# Substitutions in a Minibinder for Adenosylcobinamide Kinase

The target is adenosylcobinamide kinase from Bacillota, possibly a single domain of it.

Target sequence: MAKNRGKMIFITGGARSGKSSWAEKLAANFGGKVTYIATCIPGDEEMVERVARHQARRPAEWQTIEEAHHPAQIIQRLDEPGRVFLLDCLTILLSNRLLAMEPVDREKRILNEVMELARISYDSLATVIIVSNEVGLGIVPGDPLSREYRDIIGRANQIVADYADKAYLCVAGIPVELKALAAKMDGPLSP

Starting binder sequence: GEMEEARRYAIVHIMMFGLQGDFSQEDVRIVAEQVKEPLERARRLMIRLARGVKEGRLTMRQQREIMRELVRVAREQYEERRRQ

Computed backbone of the complex, before any changes:
């Protein structure tokens, strides 16, 4: 079962880190049909122009689907060998979900949605690339909601990275694949 | 109520756009603090943002523009309160 699935790739980093460029390069290098999943919500002609401008910077054959809330459903529906999904981005998705939910058990419910997204992405026959933001080195406002959002992003990043075949951190335009460098808790064979 | 919801939208949006690089960390901190007791101009911007996003009628550009104006107003509010 796992041998026939596509690759799942997680990409994170700060603003201006080069993570979007790296994600686009990876998607193009896999070949096949690329489906770009935009998590912003289009609302009028200005959003249409913004999406079109973004598409002009990507290969013309890429499909764009705008899905602010449930990208896992898009992945399930369009799952096939040779397809590449580029989800841009988990950070905006989480803001959409956080604002759409009533407070009761909200964090737990959002993280369950992230777990399902990660599982579906991992099991997909397609390659799935998920872009997010690195958190934890910045200053966070002291109010509970700002902390909740930062904490959700951080925990979601851990969930997605755990499932991913490769996890990149982009810094200053340099992508570093973290799982190849990850510390190991091995026995005597690794001093 | 509506104002509590509007505050939530403002806070999440300043965090989200801050992470995207649209605003400095100082902008994020000031907005998050000042929306606790917003003056009239900030209050109207916050309500406009929340309604527009909730109803799916604001583009990301429009949301950013509302947030840019909210940052400006919040900085004015912050400076006024510092002098008191």
């Amino acid at each position: 079962m796992a041998k026939n699935r596509g690759k799942m790739i997680f990409i994170t980093g700060g603003a201006r880190s080069g993570k979007s460029s790296w994600a686009e390069k990876l998607a193009a290098n896999f070949g096949g049909k690329v489906t770009y999943i935009a998590t912003c919500i289009p609302g009028d002609e200005e959003m249409v122009e913004r999406v079109a401008r973004h598409q002009a910077r990507r290969p013309a054959e890429w499909q764009t689907i705008e899905e602010a809330h449930h990208p896992a459903q898009i992945i399930q529906r369009l799952d096939e060998p040779g397809r590449v999904f580029l989800l841009d981005c988990l950070t905006i998705l989480l803001s959409n979900r956080l604002l759409a939910m009533e407070p009761v058990d909200r964090e737990k419910r959002i993280l369950n949605e992230v777990m399902e997204l990660a599982r579906i992405s991992y099991d997909s026959l397609a390659t799935v690339i998920i872009v997010s933001n690195e958190v934890g080195l910045g200053i966070v406002p002291g109010d509970p909601l700002s902390r909740e959002y930062r904490d959700i992003i951080g925990r979601a990043n851990q969930i997605v990275a755990d499932y991913a075949d490769k996890a990149y951190l982009c810094v200053a335009g340099i992508p570093v694949e973290l799982k190849a460098l990850a510390a190991k808790m091995d026995g005597p064979l690794s001093p | 109520g509506e104002m509590e919801e509007a505050r939530r939208y403002a806070i999440v949006h300043i965090m989200m756009f801050g992470l995207q690089g649209d605003f400095s960390q100082e902008d994020v901190r000031i907005v998050a603090e000042q929306v606790k007791e917003p003056l009239e101009r900030a209050r109207r911007l916050m309500i406009r943002l929340a309604r527009g996003v909730k109803e799916g009628r604001l583009t990301m550009r429009q949301q950013r523009e509302i947030m840019r104006e909210l940052v400006r107003v919040a900085r004015e509010q912050y400076e006024e309160r510092r002098r008191q």

Every structure and every effect on binding described here was computed, not measured in an experiment.

## 1. Tyr9→Leu

The first substitution replaced Tyr9, in the binder's first helix, with leucine. In the template, which at this point was the starting design, the tyrosine ring lay against the target's Leu99.

Against the target, the Tyr9→Leu variant was predicted to perform far worse than the template, which stayed as it was. Leu9 still touched Leu99, and the binder's Met60 gained a contact with the target's Asp44. The contact list therefore does not explain the size of the loss. One possible reason is that leucine, though nonpolar, is smaller than tyrosine and has no aromatic ring.

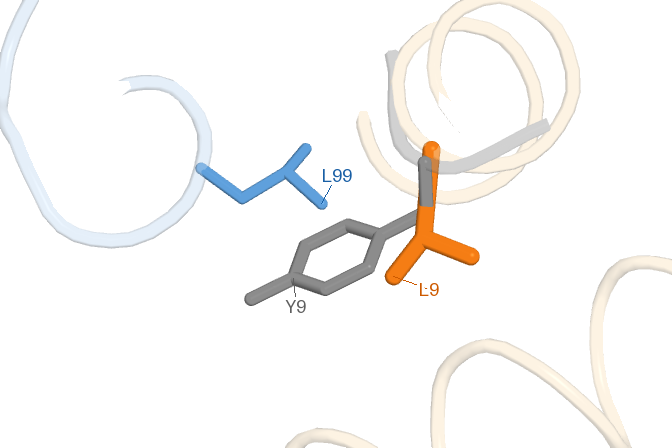
Tyr9→Leu in close-up, with the old side chain in gray, the new one in orange and the target's Leu99 in blue. The close-ups each come from a single predicted structure, whose polar contacts are dashed; the text goes by what most predictions agree on, which may be fewer bonds.

## 2. Val12→Phe

Val12 sits one helical turn after Tyr9, on the same helix. In the template it packed into a mostly nonpolar group of target residues: Ser95, Leu98, Leu99 and Leu145. The substitution put phenylalanine there.

With Phe12 in place, the binder plausibly bound the target worse, by the model's estimate, and the template was kept. Phe12 held all of valine's contacts and added the target's Tyr149. Around it, however, the binder's Arg8 and Ile11 both lost Leu145, and Ile11 also lost Ser146, while picking up Pro141. The larger ring may have gained its own contact at its neighbors' expense.

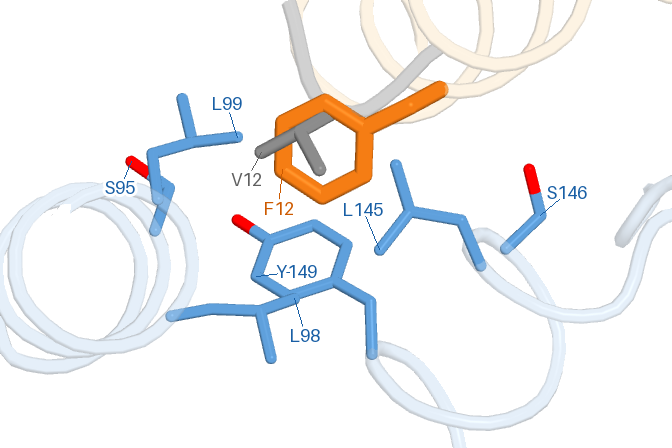
Val12→Phe beside the target's Ser95, Leu98, Leu99, Leu145, Ser146 and Tyr149.

## 3. Gln62→His

Gln62 lies in the binder's fourth helix, near the edge of the interface. It made no lasting contact with the target in the template. Histidine took its place.

The predicted consequence of Gln62→His for complex formation with the target was a gain, and the variant became the new template. His62 made no steady contact either, and the binder's Met16 lost its touch on the target's Ser95. Nothing in the contacts accounts for the improvement, so the reason remains open.

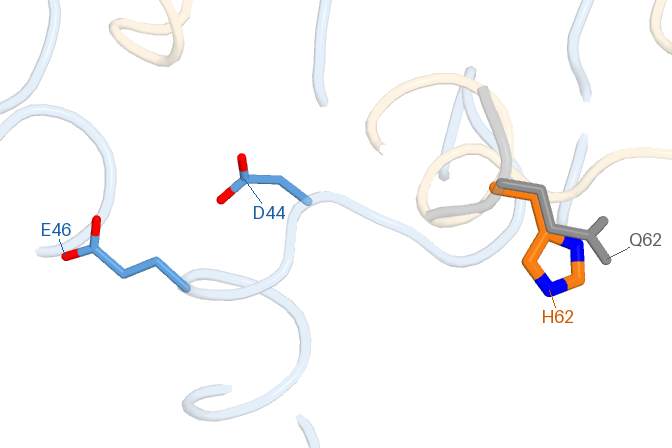
Gln62→His, drawn with the target's Asp44 and Glu46.

## 4. Met15→Ser and Met60→Tyr

Two substitutions were made together. Met15, in the first helix, packed on the target's Pro141, Ser146 and Tyr149. Met60, at the start of the fourth helix, packed on the target's Cys40 and shared a backbone-to-backbone hydrogen bond with Ile41.

With both changes, affinity for the target was predicted to increase, and the double variant became the template. Ser15 hydrogen-bonded to the target's Ser146 and kept Tyr149. Tyr60 kept Cys40 and the backbone bond, and reached Ile92 as well. In exchange, the binder's Val28 and Ala32 lost contact with Pro141. A broad aromatic ring suits the nonpolar Ile92, and a small hydroxyl suits Ser146, but the two effects were never separated.

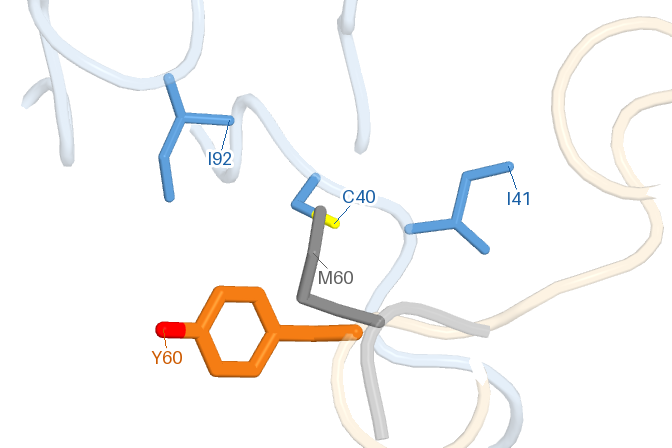
Met60→Tyr, one of the two substitutions, beside the target's Cys40, Ile41 and Ile92.

## 5. Arg41→Glu

Arg41, in the binder's third helix, had no steady contact with the target. Glutamate reversed its charge.

Per the model, Arg41→Glu probably left recognition of the target intact, and the template did not change. Glu41 made no steady contact either. A side chain this far from the partner probably has little direct influence, even when its charge is flipped.

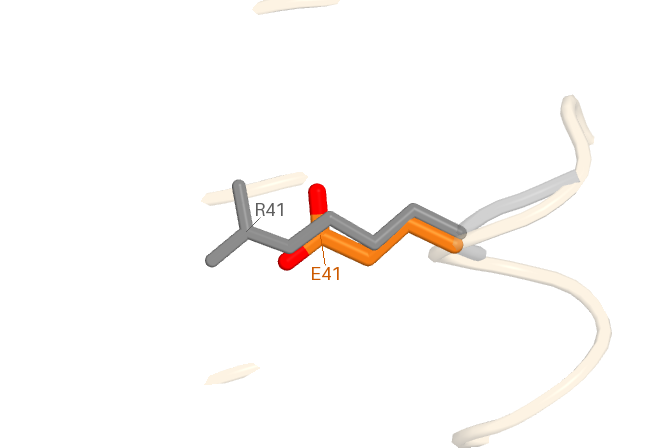
Arg41→Glu, with no target residue close enough to be drawn.

## 6. Ile11→Pro

Ile11, in the first helix, packed on the target's Asp143 and Leu145 in the template. Proline replaced it.

Binding with Pro11 was predicted to worsen by a large margin, and the template was retained. The model could not place the variant on the target with confidence, so there are no new contacts to interpret. Proline lacks the backbone hydrogen that helices use for their internal bonding, so a disturbed helix is a likely cause.

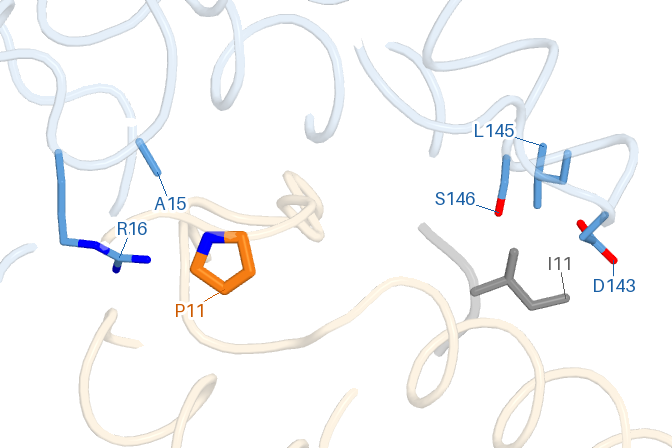
Ile11→Pro, the variant laid onto the earlier design's pose, with the target's Ala15, Arg16, Asp143, Leu145 and Ser146.

## 7. Ile11→Thr

The same template residue, Ile11, with its contacts to Asp143 and Leu145, was next replaced by threonine.

Against the target, the Ile11→Thr variant was predicted to perform far worse than the template, which was kept. The binder shifted in its modelled pose, and Thr11 had no steady contact. Ser15 lost its hydrogen bond to the target's Ser146, Thr59 its contact with Gly43, and Tyr60 its backbone bond with Ile41. Threonine is smaller and more polar than isoleucine, which may leave too little nonpolar surface here.

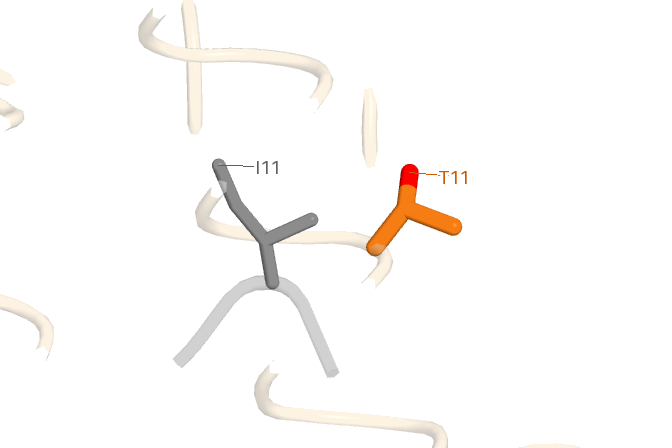
Ile11→Thr, the old binder laid onto the new pose, with no target residue close enough to be drawn.

## 8. Leu39→Asn

Leu39 lies in the loop between the second and third helices and had no steady contact with the target. The substitution introduced asparagine, which is polar.

With Asn39 in place, the binder plausibly bound the target about as well as before, according to the prediction. The template stayed the same. Asn39 made no steady contact either, which fits a position away from the interface.

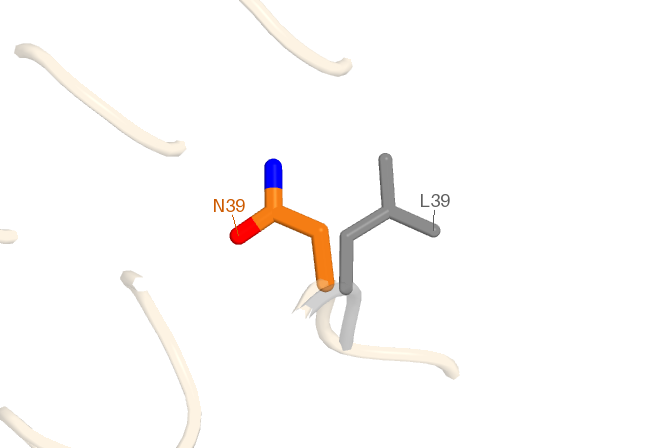
Leu39→Asn, with no target residue close enough to be drawn.

## 9. Val12→Ile and Met16→Arg

This trial paired two substitutions on the first helix. Val12 packed on the target's Ser95, Leu99 and Leu145, and Met16 on Ile92, Ser95 and Tyr149.

The predicted consequence of the pair for complex formation was no real difference, so the template stood. Ile12 kept valine's contacts and added Leu98 and Tyr149. Arg16 kept Ile92 and Tyr149 but lost Ser95. The binder's Arg61 also formed a backbone hydrogen bond to the target's Glu46. Gains at one position may have offset costs at the other, but the pair cannot show this.

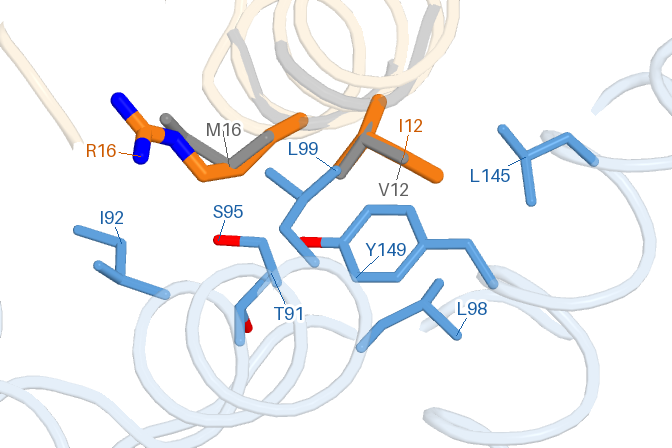
Val12→Ile and Met16→Arg beside the target's Thr91, Ile92, Ser95, Leu98, Leu99, Leu145 and Tyr149.

## 10. Arg61→Tyr

Arg61, in the fourth helix next to Tyr60, had no steady contact with the target in the template. Tyrosine was substituted.

With Arg61→Tyr, affinity for the target was predicted to increase, and the variant became the template. Tyr61 packed on the target's Glu45. Nearby, the binder's Arg64 formed a salt bridge with the target's Glu49, though it also came close to Arg53, which carries the same charge. The tyrosine ring probably added contact surface that arginine had not supplied.

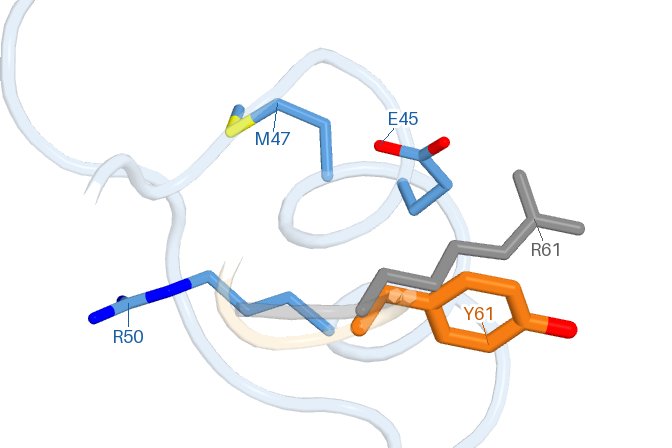
Arg61→Tyr beside the target's Glu45, Met47 and Arg50.

## 11. Tyr61→Asp

Position 61 was changed again, this time from the template's tyrosine, packed on Glu45, to aspartate.

Per the model, Tyr61→Asp probably impaired recognition of the target, and the template kept its tyrosine. Asp61 sat near the target's Glu46, and the salt bridge between the binder's Arg64 and the target's Glu49 disappeared. A negative charge facing an acidic stretch of the target is likely to be repelled.

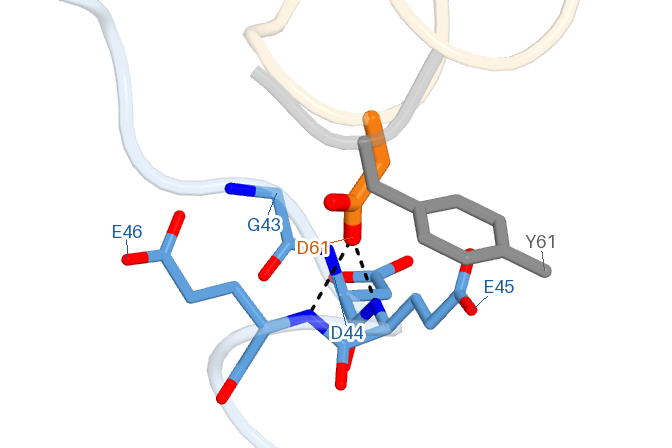
Tyr61→Asp beside the target's Gly43, Asp44, Glu45 and Glu46.

## 12. Tyr9→Glu

Tyr9 still packed on the target's Leu99 in the current template. Glutamate replaced it.

Binding with Glu9 was predicted to worsen greatly, and the template was unchanged. Glu9 still touched Leu99, but the modelled pose shifted. Thr59 lost Ile41, Tyr61 lost Glu45, and Arg64 lost its salt bridge with Glu49. A charged side chain is a poor match for the nonpolar Leu99, and, like leucine in the earlier trial, glutamate lacks the aromatic ring.

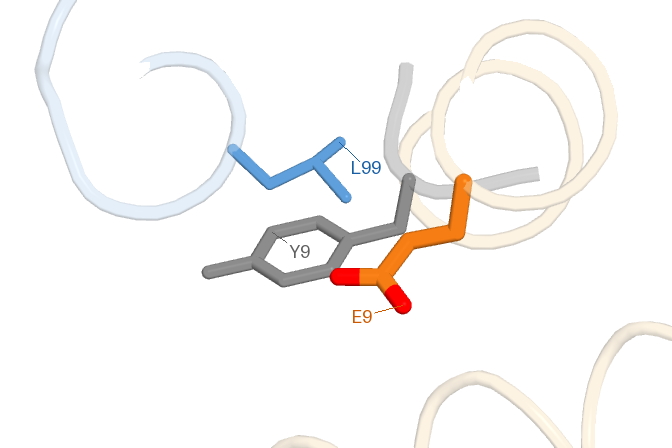
Tyr9→Glu beside the target's Leu99.

## 13. Asp22→Gly

Asp22, in the loop after the first helix, had no steady contact with the target. Glycine removed its side chain altogether.

Against the target, the Asp22→Gly variant was predicted to perform on par with the template, which was retained. Gly22 made no steady contact, while the binder's Leu19 gained packing on the target's Asn133. That small addition brought no visible benefit.

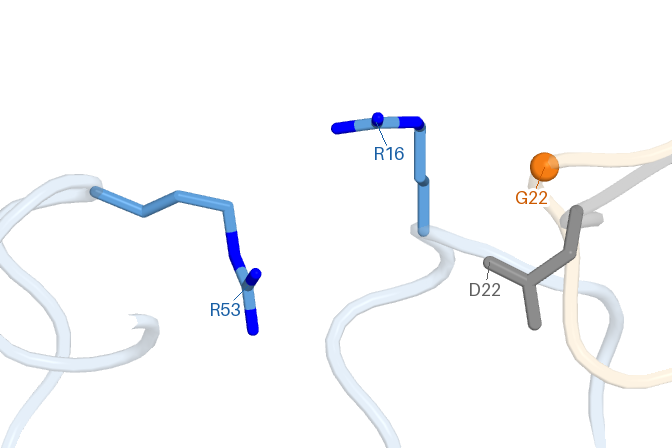
Asp22→Gly, drawn with the target's Arg16 and Arg53.

## 14. Ala32→Arg

Ala32, in the second helix, only grazed the target's Asp143. Arginine, much longer and positively charged, was put in its place.

With Arg32 in place, the binder plausibly bound the target far worse, by the model's estimate, and the template stayed. Yet Arg32 packed on Pro141, formed a salt bridge with Asp143 and hydrogen-bonded to Ser146. The binder's Ile11, meanwhile, lost Asp143. The new contacts look favorable on their own, so they do not explain the loss; the bulk of arginine where alanine had fitted is one possible cause.

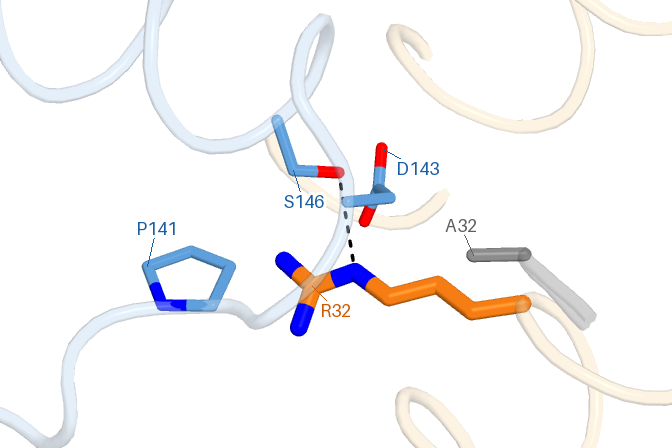
Ala32→Arg beside the target's Pro141, Asp143 and Ser146.

## 15. Arg8→Met and Gly21→Thr

The two substitutions here were far apart. Arg8, in the first helix, packed on the target's Leu145. Gly21, in the loop after that helix, lightly brushed Ala15 and Arg16.

The predicted consequence of the pair for complex formation was a large loss, and the template was kept. The model gave no trustworthy placement for the variant, so neither new side chain's contacts can be read. Nor can the loss be assigned to one substitution.

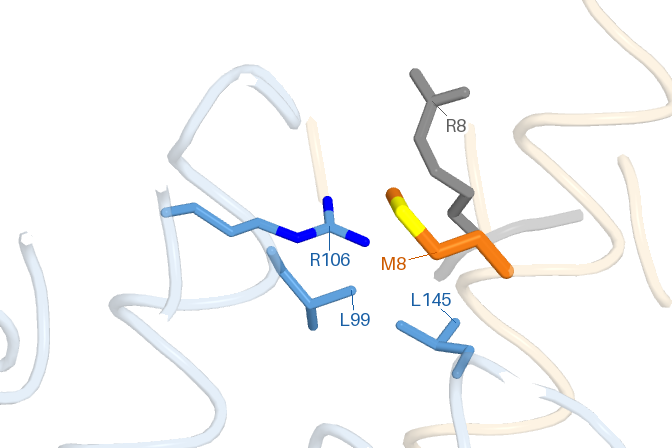
Arg8→Met, one of the two substitutions, beside the target's Leu99, Arg106 and Leu145.

## The final design

The best design was the template from trial 10, which carried Met15→Ser, Met60→Tyr, Arg61→Tyr and Gln62→His. It was predicted to bind far better than the starting design.

Final binder sequence: GEMEEARRYAIVHISMFGLQGDFSQEDVRIVAEQVKEPLERARRLMIRLARGVKEGRLTYYHQREIMRELVRVAREQYEERRRQ

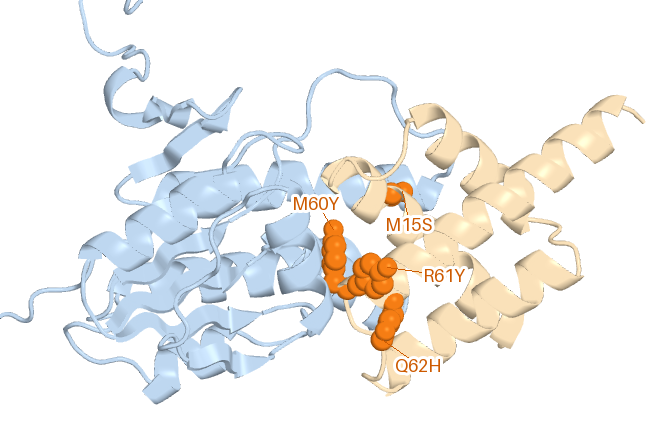
The whole final complex, with the target in pale blue, the binder in pale orange and the side chains that differ from the start as orange spheres.

## What this target wants from a binder

The predictions favor a first helix that presents a mostly nonpolar face to the target's Leu99, Leu145 and their neighbors. Position 9 favors tyrosine: leucine and glutamate both cost a great deal, even though each still touched Leu99. Position 11 favors isoleucine, with proline and threonine both strongly disfavored. Position 12 suits valine. Phenylalanine was worse there, while isoleucine was tolerated alongside arginine at position 16.

The fourth helix favors aromatic side chains near the target's Cys40, Ile92 and Glu45. Tyrosine at 61 was predicted to be better than arginine or aspartate. Tyrosine at 60 came with serine at 15, so their shares of the gain are unknown. Histidine at 62 also helped, for reasons the contacts did not show at the time, although in the final model it hydrogen-bonds to Glu45. Close by, Arg64 pairs with Glu49, and added negative charge is best avoided beside this acidic stretch.

Position 32 favors a small residue, since arginine was costly there despite its new polar contacts. Arg8 and Gly21 are safer left alone, though only their joint replacement was tried. Positions 22, 39 and 41, which lack steady contacts, tolerated the changes made to them and offered no predicted gain.